# Minibinder design against an HTH hxlR-type domain-containing protein

This site asked a binder to satisfy mixed chemistry: tyrosine and proline rings that offered packing surface, interspersed with hydroxyls and charges that are costly to bury without partners. It spanned helices, strands and a loop of the target, an HTH hxlR-type domain-containing protein from Bacillota.

Target sequence: MSGNYDFNCNLAQTLNIVEDKWTLLVLHRIFNGKNTYKGLQDALAPIPTNILSKRIKTLEENGLIKAQLYSEHPPRYEYILTEKGMDFRHVFNAIIIWSNKYLDGCNKNVKHEKCEANVEIKYYCKSCNELVEDITIK

Starting binder, a helical minibinder of 65 residues: MIEDFVEEMEEQGVPKEIAEDLAYDYKDDEDDFGLFYAVLTRLSGVDPDDEFLEAFSDAYYRFLQ

Computed backbone of the complex, before any changes:
């Protein structure tokens, strides 16, 4: 059930999925290769069992991941990012860049793999074929 | 004591066959507690709350460990 936000639909609907910190952290771990229940449990210790299960279910129900059976006896699942889930990487990158600049103890950076320099967010307008700065939400 | 575990899980809405099959698969490794819980809730379709977790945990440790 979505939260009751009487404002910007984009933010409100996103928050209905990811408002709990564990949901974002689980998704990020799956993005970074921890895609089994045990892998997630170990990476997010001491996350409670019921919380981890619930957050996986939330991500699945909202189409960000899907479960794939890889063992039948015992049943074991891996969690695979959908296209929708993979596209959330742009949100993670923006959070990392912003938090590195403004929050103490947040030392991760988004880097260009080739030259290892920190990257910046720029906006490209395909219609104008140029980088743009004056953007708005309408 | 799989039968006792299954009985308790049936009281919580888990189909007998699912509880029995999963108990048989998962009873031998306590490190699988969280995975067992996650798979049980997925396959049974139960929408678990805190009371369900408590019932599962009690049954698991009393009857399978």
């Amino acid at each position: 059930m979505s939260g009751n936000y009487d404002f910007n639909c984009n933010l409100a609907q996103t928050l209905n999925i990811v408002e709990d910190k564990w949901t974002l952290l689980v998704l990020h771990r799956i993005f970074n290769g921890k895609n089994t229940y045990k892998g997630l449990q170990d990476a997010l210790a001491p996350i409670p069992t019921n919380i981890l299960s619930k957050r996986i279910k939330t991500l699945e129900e909202n189409g960000l991941i899907k479960a794939q059976l890889y063992s039948e006896h015992p049943p074991r699942y891996e969690y695979i990012l959908t296209e929708k889930g993979m596209d959330f990487r742009h949100v993670f990158n923006a959070i990392i860049i912003w938090s590195n600049k403004y929050l103490d103890g947040c030392n991760k950076n988004v880097k260009h793999e080739k030259c290892e320099a920190n990257v910046e967010i720029k906006y490209y307008c395909k219609s104008c074929n140029e980088l743009v700065e004056d953007i708005t939400i309408k | 004591m799989i039968e006792d575990f299954v009985e308790e899980m049936e009281e919580q809405g888990v189909p007998k066959e699912i509880a029995e099959d999963l108990a048989y698969d998962y009873k031998d490794d306590e490190d699988d507690f969280g995975l067992f819980y996650a798979v049980l809730t997925r396959l049974s379709g139960v929408d678990p709350d805190d009371e369900f977790l408590e019932a599962f945990s009690d049954a698991y440790y009393r009857f399978l460990q």

All structures and binding outcomes here were predicted, and none was measured. Each variant was made from, and compared with, the template, meaning the best design up to that point. Mutations always refer to the binder.

1. Ala38 to Ser together with Leu43 to His rendered the binder stickier toward the target in the prediction. Both sat in helix 3. Ser38 rested against target Tyr37 as alanine had. Whereas Leu43 had only grazed target Pro75 and Tyr77, histidine packed against both and hydrogen-bonded to the tyrosine. That suggested a benefit from a polar ring, although neither mutation was tested alone. This variant became the template.

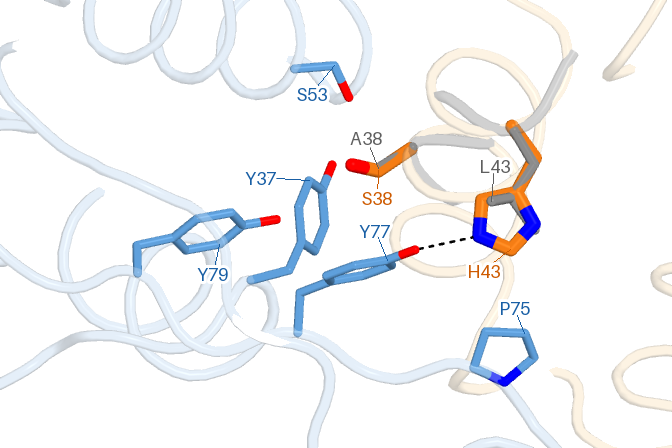
Ala38 to Ser and Leu43 to His, with old side chains in gray, new ones in orange, and target Tyr37, Ser53, Pro75, Tyr77 and Tyr79 in blue. The close-ups each come from a single predicted structure, whose polar contacts are dashed; some don't hold up in repeat predictions, and the text doesn't count them.

2. The verdict on Glu8 to Ala was essentially unchanged predicted binding. Neither side chain at this helix 1 position made lasting contact with the target, and the template was kept.

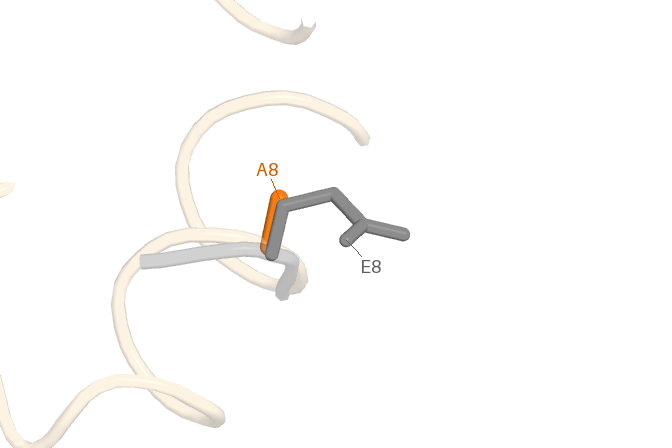
Glu8 to Ala, with no target residue near enough to be drawn.

3. After Ser38 to Asn, the computed affinity was higher. Asparagine kept the contact with target Tyr37, added packing against target Ser53, and hydrogen-bonded to target Ser53 and Tyr79. Its longer side chain probably reached hydroxyls that serine could not. Asn38 was carried forward.

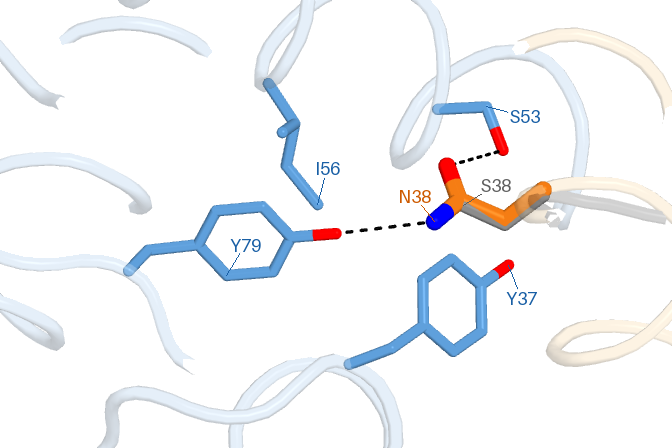
Ser38 to Asn among target Tyr37, Ser53, Ile56 and Tyr79.

4. Following Asp32 to Trp and Gly34 to Asn, the target was expected to be bound far worse than by the template. In helix 3, Asp32 had formed a salt bridge with target Arg76, while Gly34 had brushed target Tyr37, Gln41 and Thr49. The variant could not be placed reliably, so its contacts were unknown. Lost charge pairing or added bulk could have been responsible, and both mutations were dropped.

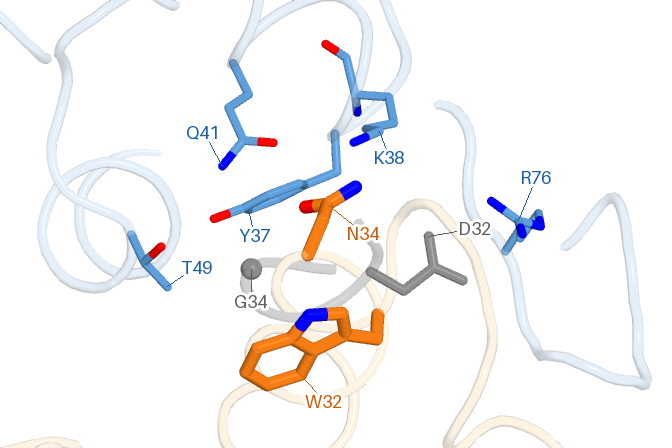
Asp32 to Trp and Gly34 to Asn, laid onto the template's pose beside target Tyr37, Lys38, Gln41, Thr49 and Arg76.

5. Leu35 to Asp with Val39 to Gly made the modelled binder much less sticky. Leu35 had lain against target Tyr37 and Arg76; aspartate touched that arginine and hydrogen-bonded to the backbone of target Tyr77. Val39 had covered target Pro75 and Tyr77, but glycine scarcely reached the latter, and the binder shifted. Glycine may have left a gap and destabilized helix 3, though this variant could not separate the two mutations. Neither was kept.

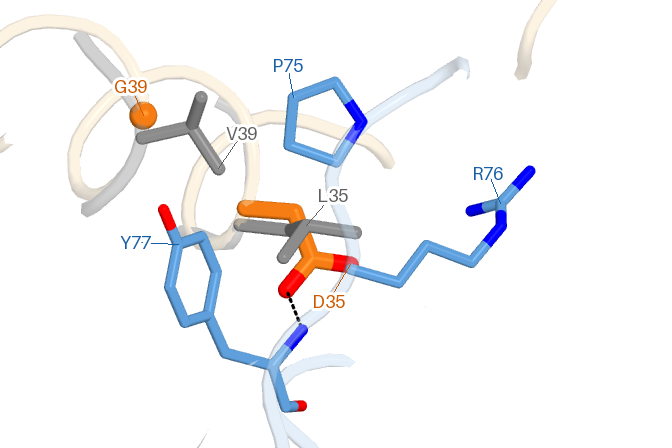
Leu35 to Asp and Val39 to Gly near target Pro75, Arg76 and Tyr77, with the old binder laid onto the new pose.

6. For Asp32 to Leu, the verdict was sharply reduced predicted binding. Leucine, similar in size but uncharged, lost the salt bridge to target Arg76 and found no stable partner. The binder moved, and its helix 2 lost contacts with target His73 and Pro75. The carboxylate thus appeared to anchor the pose, and the template was retained.

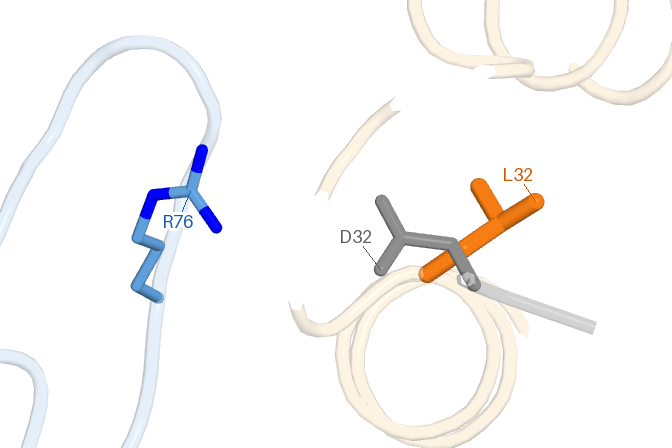
Asp32 to Leu beside target Arg76.

7. After Arg42 to Asn, the computed affinity was far lower. Asparagine still lay against target Tyr77 and gained a hydrogen bond to target Tyr79, but the salt bridge from helix 3 to target Glu60 was gone. Binder Asp25 also lost its hold on target His73 and Pro75. A short neutral amide apparently could not replace arginine's reach and charge, so Arg42 stayed.

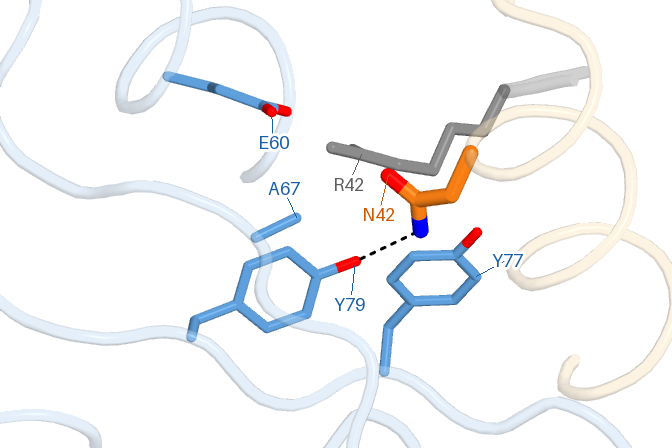
Arg42 to Asn with target Glu60, Ala67, Tyr77 and Tyr79.

8. Following Tyr26 to Phe and Val39 to Gly, the target was predicted to be held much more weakly than by the template. Tyr26, in helix 2, had packed against target Pro74 and Pro75 and hydrogen-bonded to the latter's backbone. Phenylalanine lacked that hydroxyl, and glycine lacked the side chain that had met target Pro75 and Tyr77. No trustworthy pose emerged, and either loss could have mattered. Both mutations were discarded.

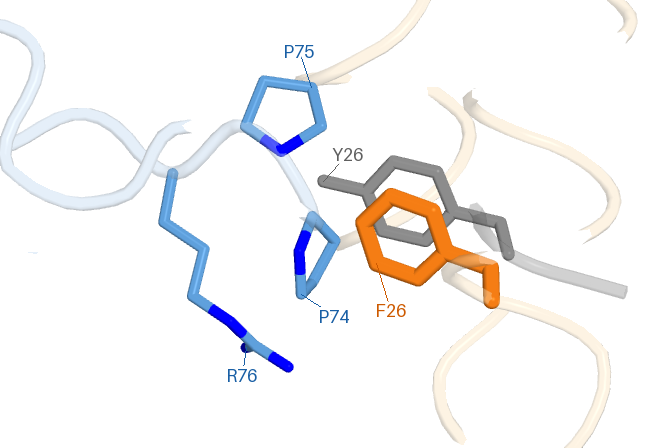
Tyr26 to Phe beside target Pro74, Pro75 and Arg76.

9. Gly34 to Gln with Tyr37 to Ser left the binder less sticky in the model. Gln34 settled against target Thr49. The binder's Tyr37 had spread from helix 3 across target Thr49, Asn50 and Ser53, whereas serine only skimmed the threonine. Losing the broad ring was a plausible cause, but glutamine's effect was not isolated. The template stood.

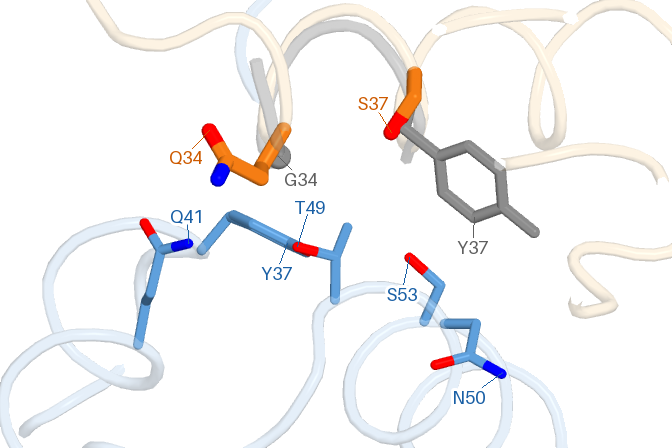
Gly34 to Gln and Tyr37 to Ser facing target Tyr37, Gln41, Thr49, Asn50 and Ser53.

10. The verdict on Leu53 to Phe was little change in predicted binding. Leucine, in helix 4, had touched target Asn50, and phenylalanine reached target Thr49 as well. Binder Pro48 also gained contacts, but the extra packing brought no evident benefit, and Leu53 stayed.

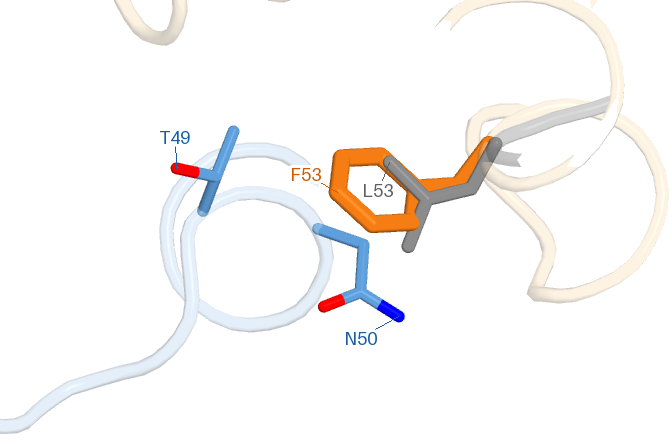
Leu53 to Phe near target Thr49 and Asn50.

11. After Asn38 to Gly, the modelled affinity was much lower, with no dependable pose. Glycine removed the side chain that had rested on target Tyr37 and hydrogen-bonded to target Ser53 and Tyr79. That loss, perhaps compounded by a more flexible helix, was the likely explanation. The template kept Asn38.

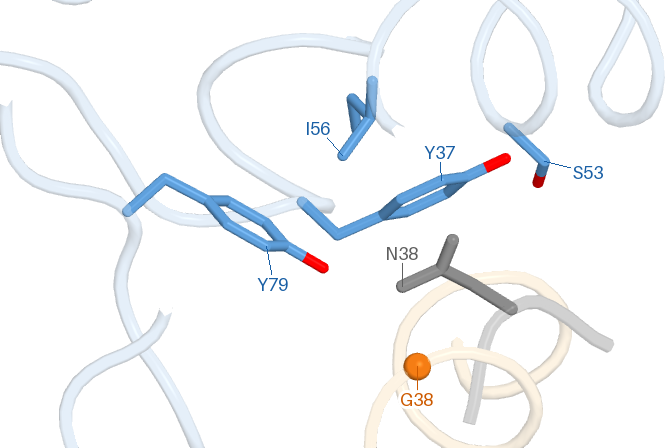
Asn38 to Gly among target Tyr37, Ser53, Ile56 and Tyr79.

12. Following Leu35 to Glu, the target was expected to be bound better than by the template. Glutamate preserved leucine's packing against target Tyr37 and Arg76 and added a salt bridge to that arginine, which binder Asp32 already engaged. An acid apparently suited this positive neighbor better than a hydrocarbon did. This variant became the template.

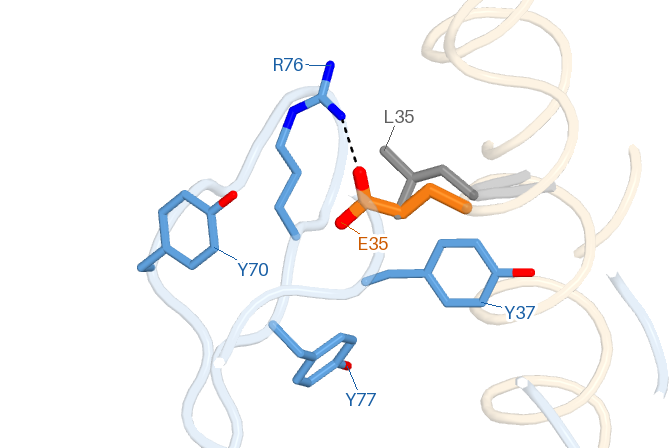
Leu35 to Glu with target Tyr37, Tyr70, Arg76 and Tyr77.

13. Leu53 to Ala rendered the binder about as sticky as before in the prediction. Alanine still touched target Asn50, and binder Asp47 gained salt bridges to target Lys54 and Lys57. With larger and smaller residues both tolerated, size at binder position 53 seemed unimportant. The template was unchanged.

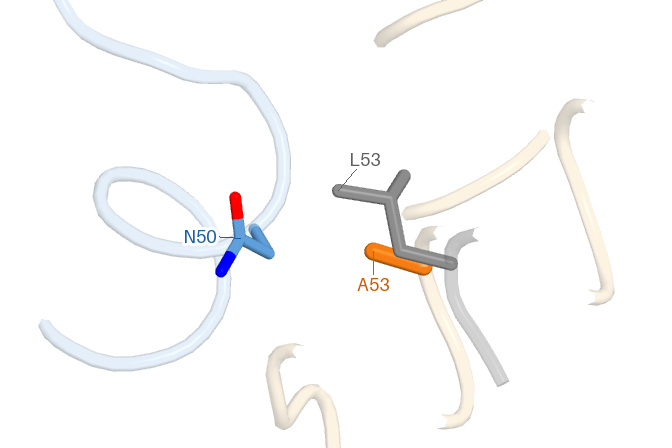
Leu53 to Ala beside target Asn50.

14. For Asn38 to Asp, the computed verdict was roughly unchanged binding. Aspartate no longer packed against target Ser53, but kept the contact with target Tyr37 and the hydrogen bonds to target Ser53 and Tyr79. Those bonds probably mattered more than the choice of amide or acid. Asn38 remained.

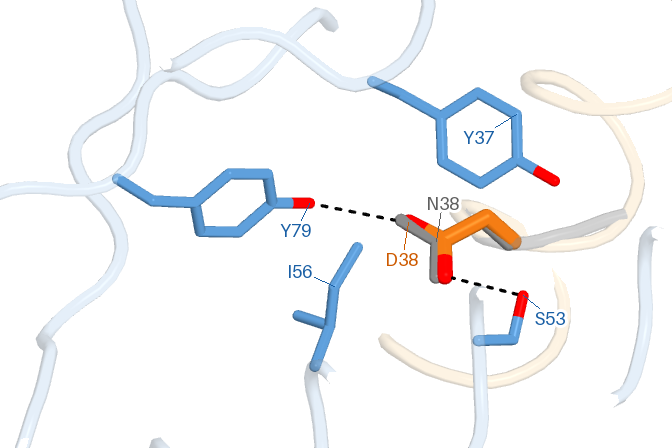
Asn38 to Asp among target Tyr37, Ser53, Ile56 and Tyr79.

15. After Glu35 to Asp, the predicted affinity was about the same. The shorter acid gave up packing against target Arg76 but retained the salt bridge and its contact with target Tyr37, suggesting that charge counted more than length. This also pointed to Val39 to Gly as the likelier problem in variant 5. Glu35 was kept.

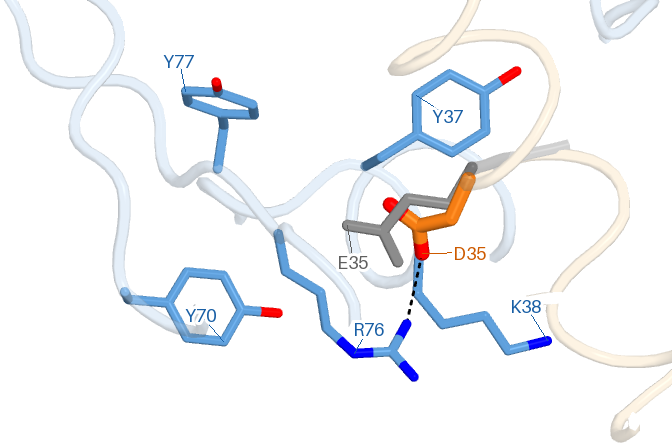
Glu35 to Asp with target Tyr37, Lys38, Tyr70, Arg76 and Tyr77.

16. Following Asp32 to Phe, the target was predicted to be bound far worse than by the template. Phenylalanine made no persistent contact in place of the salt bridge to target Arg76. Binder Asp29 paired with that arginine instead, yet neither it nor binder Glu35 appeared able to compensate. The mutation was dropped.

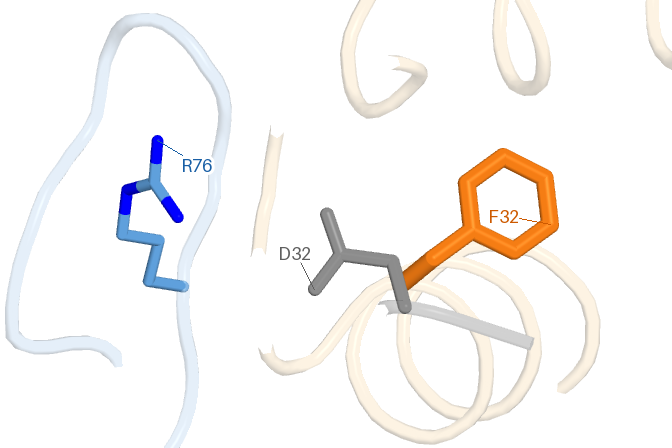
Asp32 to Phe beside target Arg76.

The best design overall was variant 12, which differed from the start by Leu35 to Glu, Ala38 to Asn and Leu43 to His. It was predicted to bind far better than the starting binder, with a confidently modelled interface.

Final sequence: MIEDFVEEMEEQGVPKEIAEDLAYDYKDDEDDFGEFYNVLTRHSGVDPDDEFLEAFSDAYYRFLQ

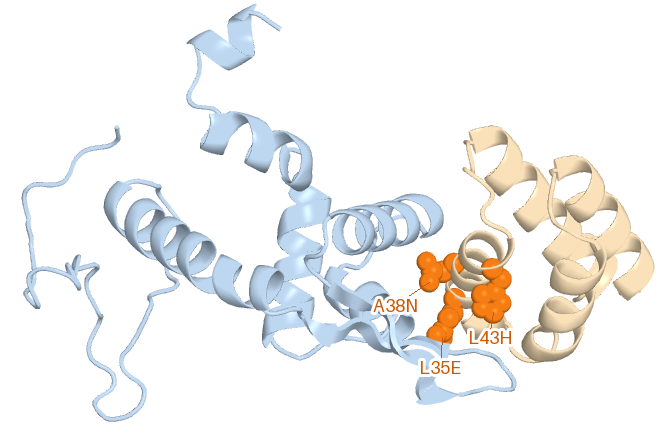
The final complex, with the target in pale blue, the binder in pale orange and the side chains that differ from the start as orange spheres.

The predictions favored an interface carried by binder helix 3, with complementary charges: Asp32 and either acid at position 35 facing target Arg76, and Arg42 facing target Glu60. Binder position 38 did best with Asn or Asp, which hydrogen-bonded to target Ser53 and Tyr79.

The favored packing placed binder Val39 and His43 against target Pro75 and Tyr77, binder Tyr37 across target Thr49, Asn50 and Ser53, and binder Tyr26 on the target's loop prolines. Evidence for these positions came only from paired mutations. Binder positions 8 and 53 tolerated the replacements tried.

The predictions disfavored hydrophobic residues at binder position 32, asparagine in place of Arg42, and glycine at 38. The paired mutations also suggested avoiding glycine at binder position 39 and, less firmly, serine at 37.